Minibinder mutations against a flavodoxin-like domain-containing protein

The target was a flavodoxin-like domain-containing protein from Gammaproteobacteria.

Target sequence: MAIIKLLTGSVYGTAEAVATEVQVALEQAGHTVIKAEGLNAVLRDGADAVLVCTSTTGQGDLPDNLQPLYHELKERFPLLGHLAYGIIALGDSSYGDTYCGGGRLMDELLMELTAKRIAEPLFIDACETASPETIAVPWAVEWANQL

Starting binder sequence: NNRFKSAMDGPNAEEAEREFKKFLDKVEKELEILEKLYEKAKKSKKAKKFIMKMLKDLKKELVRLLRKYLGSKLMERGQEIGIRIYKLMKAVKQ

In silico complex, binder last:
């Protein structure tokens, strides 16, 4: 039903694996899912939403593959009122204050860029969850049904 | 859902446009004051801390306005002001 850009940030491949399962489920639900990198994730090209699935570094930062995009978006300040967004954030609860920091940074950024926040971010403790996709998949399907 | 409704979608869109312009004028004037203060006080750690606090508040207000008046033809002007705020924040942080 919707056209969804899927943007992933991964340190050890876990977020990519979760994102792959999420993509399959969203496509089975009738959505079009396009894996996107960089600015392609937020282009005004007919997409309805961007779904961010990201892990967090040990310092609470975004993975290296998302950091250039984050800074470019802060500098250019593009207005993203045409996009809804969702956040699937993977973290480690033992990190305390930096828990799911990468996802929190992206949520804050997309809000600043006026994107539509149609659901609260999903926070998954990857260290206490053997199969994070079992949490992420049903959440993503329900999130996409709001589009 | 009403969460994302804009003042531009309401019955008084022309009045909303005039209000938005007035608020953007005010934000830009405040930004100009902070830009001038930075030029005079850029070596003062205390002044830079004050300017950064004011810039964070100003950015927050700008984002609120951009959301409230989404769909206005002044959105591009608001974007340009946002770019200027971030540019000054970077300068102050150095």
């Amino acid at each position: 039903m919707a056209i969804i850009k899927l943007l992933t940030g991964s340190v050890y491949g876990t977020a990519e694996a979760v994102a792959t399962e999420v993509q399959v489920a969203l496509e089975q639900a009738g959505h079009t899912v396009i894996k996107a990198e960089g600015l392609n994730a937020v282009l005004r090209d007919g997409a309805d939403a961007v779904l961010v699935c990201t892990s967090t570094t040990g310092q609470g930062d975004l993975p290296d593959n998302l950091q250039p995009l984050y800074h470019e978006l802060k500098e250019r300040f593009p207005l993203l009122g045409h996009l809804a967004y969702g956040i699937i954030a993977l973290g480690d609860s033992s990190y305390g204050d930096t828990y799911c920091g990468g996802g929190r940074l992206m949520d804050e950024l997309l809000m600043e860029l006026t994107a539509k926040r149609i659901a609260e971010p999903l926070f998954i403790d990857a260290c206490e969850t053997a199969s994070p996709e079992t949490i992420a998949v049903p959440w993503a399907v329900e999130w996409a049904n709001q589009l | 859902n009403n969460r994302f409704k804009s003042a531009m979608d309401g019955p008084n869109a022309e009045e909303a446009e005039r209000e938005f312009k007035k608020f953007l004028d005010k934000v830009e004037k405040e930004l100009e004051i902070l830009e001038k203060l930075y030029e005079k006080a850029k070596k003062s750690k205390k002044a830079k801390k004050f300017i950064m606090k004011m810039l964070k508040d100003l950015k927050k207000e700008l984002v609120r306005l951009l959301r409230k008046y989404l769909g206005s033809k002044l959105m591009e002007r608001g974007q340009e002001i946002g770019i200027r705020i971030y540019k000054l924040m970077k300068a102050v942080k150095q």

Every structure and effect on binding described here was computed, and none was measured.

1. The mutation L66P made the binder far less likely to bind, by the model, than the starting design, which remained the incumbent. Leu66, in the binder's second helix, had rested against Phe77 and Leu79 in a target loop, but the proline variant could not be placed reliably. Proline has less hydrophobic reach and lacks the backbone NH that a helix needs, so either lost packing or a distorted helix could have been responsible.

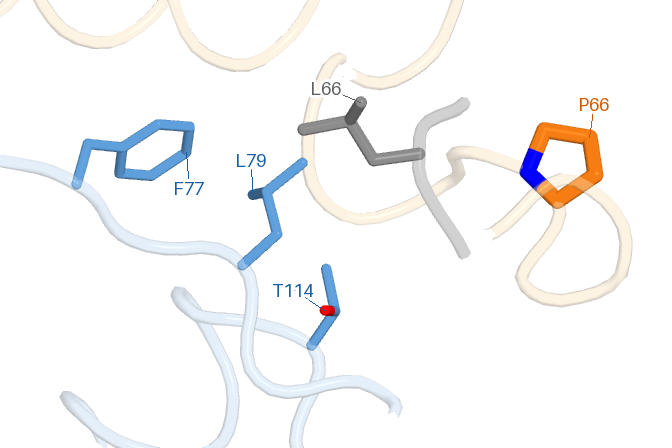
L66P laid onto the earlier pose, with the old side chain in gray, the new one in orange, and target residues Phe77, Leu79 and Thr114 in blue. Throughout, dashed lines are the polar contacts of just the one model drawn; the text follows the consensus of the predictions, so the two can differ.

2. Together, R3K, L66K and K90R were predicted to destabilize the complex greatly, leaving no dependable binding geometry. In the incumbent, loop residue Arg3 had no lasting target contact, and Lys90 in the third helix only grazed the target's Glu75. Both swaps preserved charge, whereas L66K introduced a charge where leucine had met the target's nonpolar Phe77 and Leu79. That made L66K the likeliest cause, although it was not tested alone.

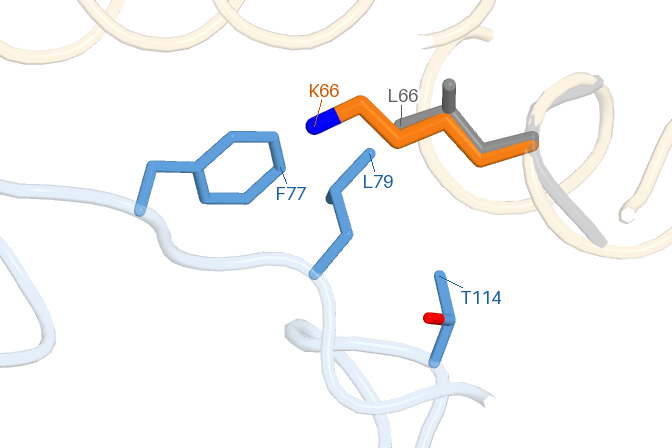
L66K superimposed on the earlier pose, beside target residues Phe77, Leu79 and Thr114.

3. A design with Q79W, Y86G and K90F, all in the third helix, was expected to be a much weaker binder. Its placement was uncertain. The binder's Gln79 had hydrogen-bonded to the target backbone at Arg76 and Phe77 while lying against Phe77 and Leu79, and its Tyr86 had covered the target's Lys74 and Glu75. Tryptophan may have been too bulky, while glycine removed an aromatic surface and tends to loosen helices. Neither effect could be separated from that of K90F.

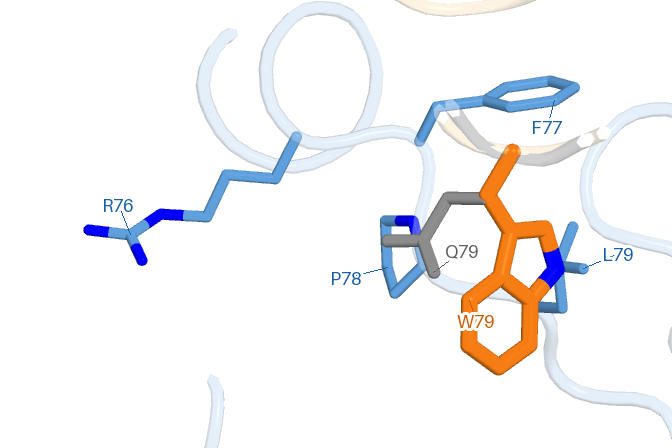
Q79W laid onto the earlier pose, with target residues Arg76, Phe77, Pro78 and Leu79.

4. With L66A, G78V and Q79R, binding became far less likely, by the model, and no trustworthy arrangement emerged. Alanine removed most of the side chain that had met the target's Phe77 and Leu79. Valine added a branched side chain to the third helix where Gly78 had just brushed the target's Phe77, and arginine replaced the hydrogen-bonding glutamine next door. This design alone could not show which change mattered.

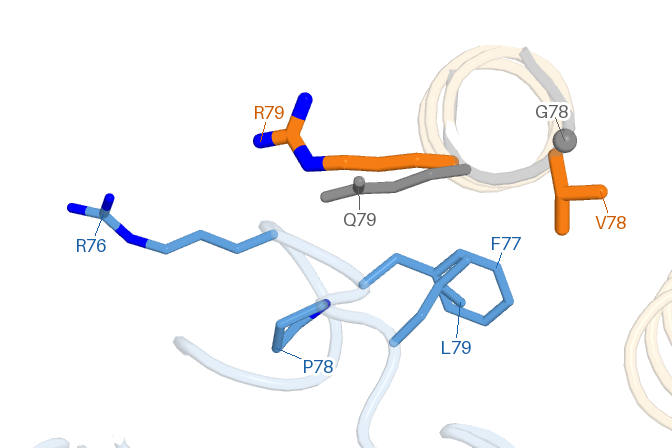
Q79R and G78V overlaid on the earlier pose, near target residues Arg76 to Leu79.

5. On its own, Q79E was predicted to destabilize the complex severely. The binder could no longer be positioned with confidence, even though glutamate is nearly the same shape as glutamine. Its carboxylate cannot donate hydrogen bonds, so a plausible inference was that Gln79 had donated to backbone carbonyls of the target's Arg76 and Phe77, and that a negative charge suited those oxygens poorly.

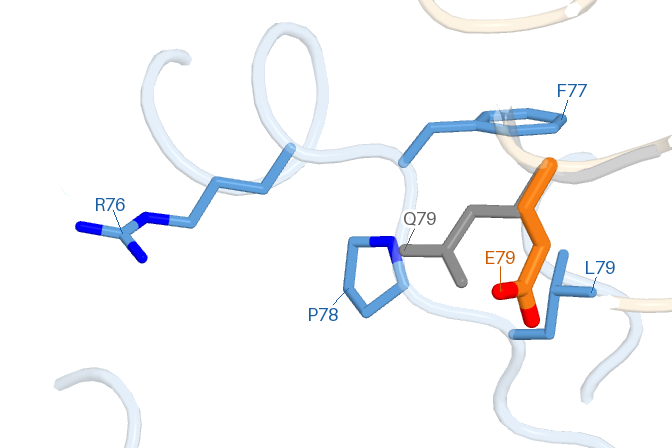
Q79E placed on the earlier pose, alongside target residues Arg76, Phe77, Pro78 and Leu79.

6. Combining K5R, F23K and Q79R gave a design expected to be a stronger binder, and it became the incumbent with all three mutations carried forward. Binder positions 5, in a loop, and 23, in the first helix, had no persistent target contact before or after. Arg79 kept glutamine's hydrogen bonds to the target backbone at Arg76 and Phe77, as well as its packing against Phe77 and Leu79. Arginine's several donors may have served that backbone better, but the unchanged contacts did not explain the gain, and Q79R was not isolated. The result did suggest that L66A or G78V had been the trouble in design 4.

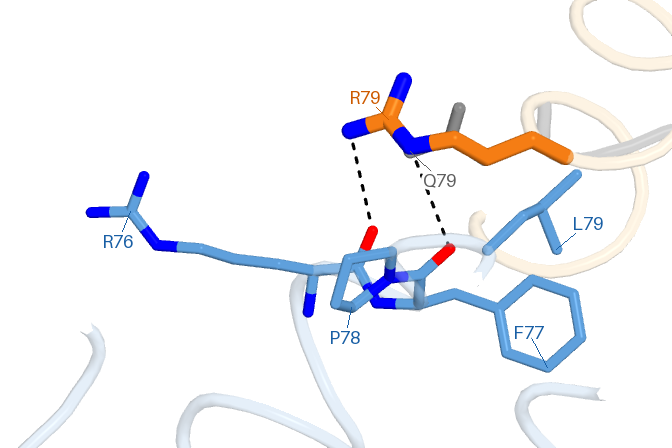
Q79R with target residues Arg76, Phe77, Pro78 and Leu79.

7. Adding L70V, I83L and Y86W left the binder much less likely to bind, by the model, and without a reliable orientation. In the incumbent, loop residue Leu70 had skimmed the target's Gly81 and Thr114. On the third helix, Ile83 had leaned on the target's Arg76, and Tyr86 on its Lys74 and Glu75. Each replacement stayed within its chemical class, which suggested that shape mattered at one or more of these positions.

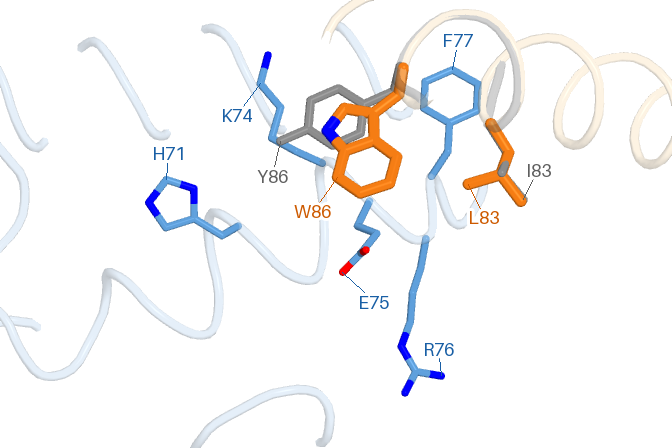
Y86W and I83L laid onto the earlier pose, with target residues His71, Lys74, Glu75, Arg76 and Phe77.

8. Y38F was predicted to leave the stability of the complex about the same, and it was not kept. Neither tyrosine nor phenylalanine at this position in the first helix made steady contact with the target, so the lost hydroxyl presumably had little part in the interface.

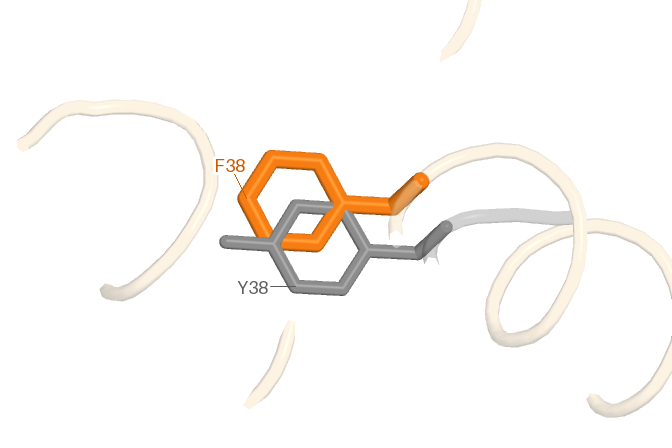
Y38F, with no target residue close enough to be drawn.

9. The single mutation L66F produced what was expected to be a far weaker binder. The incumbent's Leu66 sat against the target's Phe77, but an aromatic ring in its place yielded no convincing complex. Hydrophobic character alone was apparently not enough, and the larger, flat side chain may not have fitted the space that leucine filled.

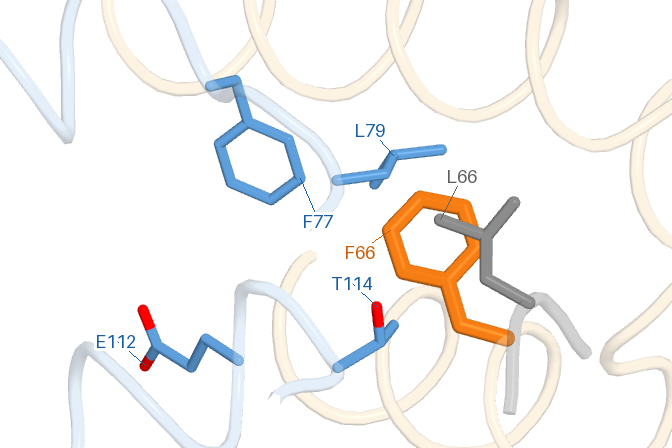
L66F beside target residues Phe77, Leu79, Glu112 and Thr114.

10. N1L, L66V and M75Q were jointly predicted to destabilize the complex by a large margin, with the binder's position left in doubt. Its terminal Asn1 had made no stable contact, whereas Leu66 had met the target's Phe77, and Met75 in the third helix had met the target's Leu79. A shorter valine and a polar glutamine could each have eroded this hydrophobic packing, but their shares were unresolved.

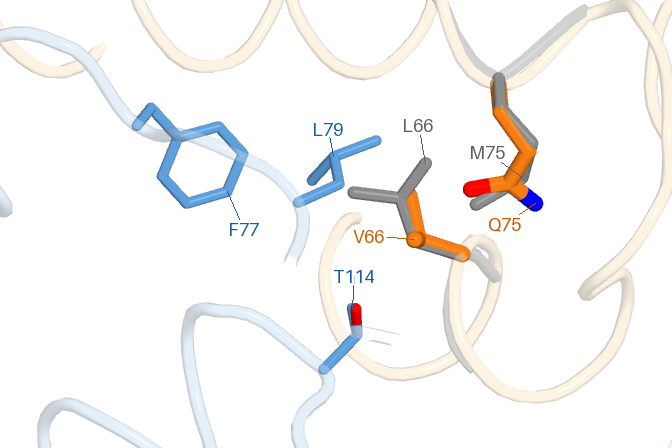
L66V and M75Q superimposed on the earlier pose, near target residues Phe77, Leu79 and Thr114.

11. The design carrying R3I, L66I and I83H was, by the model, far less likely to bind. It had no well-defined placement. The binder's Arg3 had lacked a regular partner, so suspicion fell on the other two sites. Isoleucine branches closer to the backbone than leucine and may have fitted the target's Phe77 poorly, while histidine put a polar ring where Ile83 had lain along the target's Arg76.

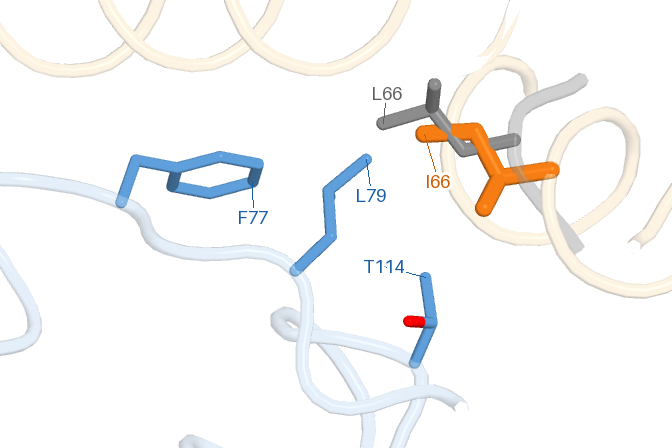
L66I with target residues Phe77, Leu79 and Thr114.

12. R79H alone was expected to make a much weaker binder. Arg79 had both hydrogen-bonded to the target backbone and pressed against the target's Phe77 and Leu79, whereas no contacts could be assigned reliably for histidine. Histidine can donate a hydrogen bond, but its rigid ring probably lacked the reach or the angle available to glutamine and arginine.

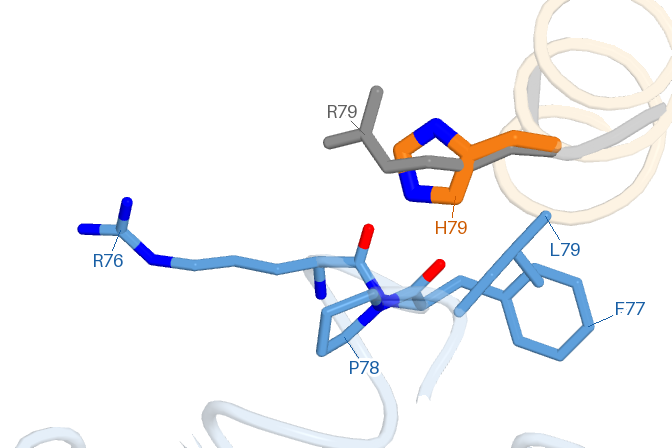
R79H overlaid on the earlier pose, next to target residues Arg76 to Leu79.

13. For K59R, R67E and L70F, the prediction was a strongly destabilized complex of uncertain geometry. On the binder's second helix, Lys59 had formed a salt bridge with the target's Glu112, close to the like charge of its Lys74. The binder's Arg67 had hydrogen-bonded to the target backbone at Met111 and Ala115 and rested on Met111 and Thr114. Glutamate reversed that charge and removed the side-chain donors, a plausible cause, though the two bulkier replacements may also have contributed.

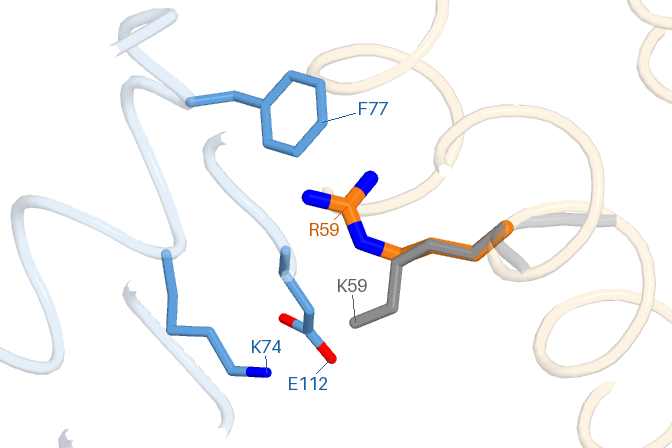
K59R laid onto the earlier pose, with target residues Lys74, Phe77 and Glu112.

14. K59A, L62F and Y86N made binding much less likely, by the model, and gave no credible pose. Alanine could not keep the salt bridge to the target's Glu112, and asparagine offered far less surface than tyrosine to its Lys74 and Glu75. Phenylalanine also enlarged a second-helix residue that had only lightly touched the target's Phe77. Any of the three could have accounted for the loss.

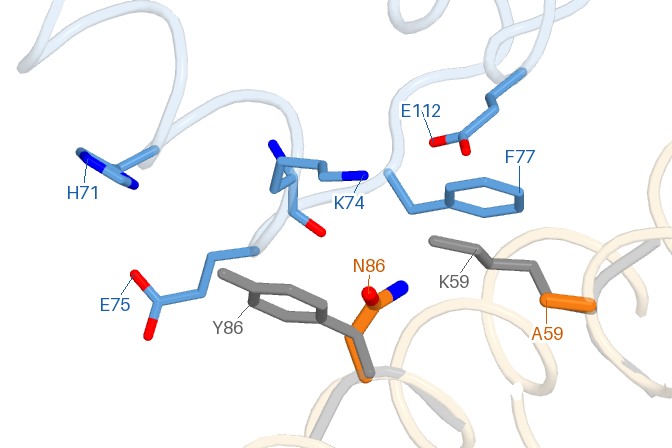
Y86N and K59A placed on the earlier pose, among target residues His71, Lys74, Glu75, Phe77 and Glu112.

15. G82A was predicted to stabilize the complex, and this design became the incumbent. Gly82 in the binder's third helix had scarcely reached the target's Phe77, whereas alanine packed against it. The added methyl probably filled a small gap beside the ring, and alanine's greater preference for helices may have helped as well.

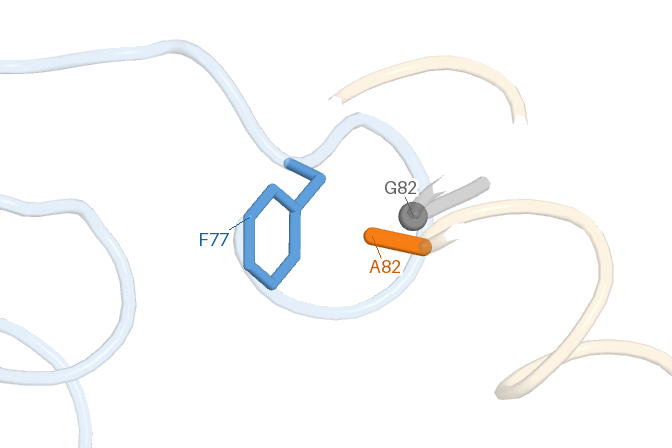
G82A beside target residue Phe77.

The best design overall was design 15, which carried K5R, F23K, Q79R and G82A. It was expected to be a far stronger binder than the starting design, and its interface was predicted with confidence.

Final binder sequence: NNRFRSAMDGPNAEEAEREFKKKLDKVEKELEILEKLYEKAKKSKKAKKFIMKMLKDLKKELVRLLRKYLGSKLMERGREIAIRIYKLMKAVKQ

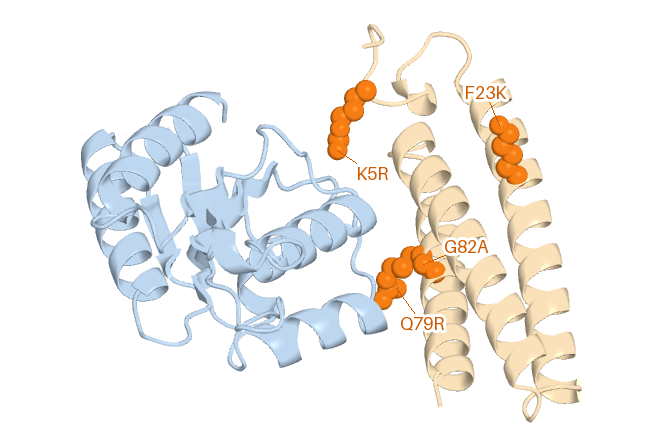
The whole final complex, with the target in pale blue, the binder in pale orange, and side chains that differ from the start as orange spheres.

The predictions favored a close hydrophobic fit around the target's Phe77 and Leu79, with the binder's Leu66 and Ala82 against the former and Met75 against the latter. Alanine at position 82 was the only gain traced to a single mutation. They also favored long hydrogen-bond donors facing the target backbone: Arg79, or the original glutamine, toward Arg76 and Phe77, and Arg67 toward Met111 and Ala115.

Around that center, the final model placed the binder's aliphatic Val63, Leu70 and Ile83 against the target's Glu112, Gly81 and Arg76, respectively, and its aromatic Tyr86 across Lys74 and Glu75. The binder's Lys59 and Lys90 formed salt bridges with the target's Glu112 and Glu75. These binder residues, like Met75 and Arg67, were never mutated alone, so their individual importance was less certain.

The clearest things to avoid, by the model, were proline or phenylalanine at binder position 66 and glutamate or histidine at position 79. Every design that replaced Leu66, Ile83 or Tyr86 was expected to be a much weaker binder, although often with other mutations present, so the predictions favored keeping all three.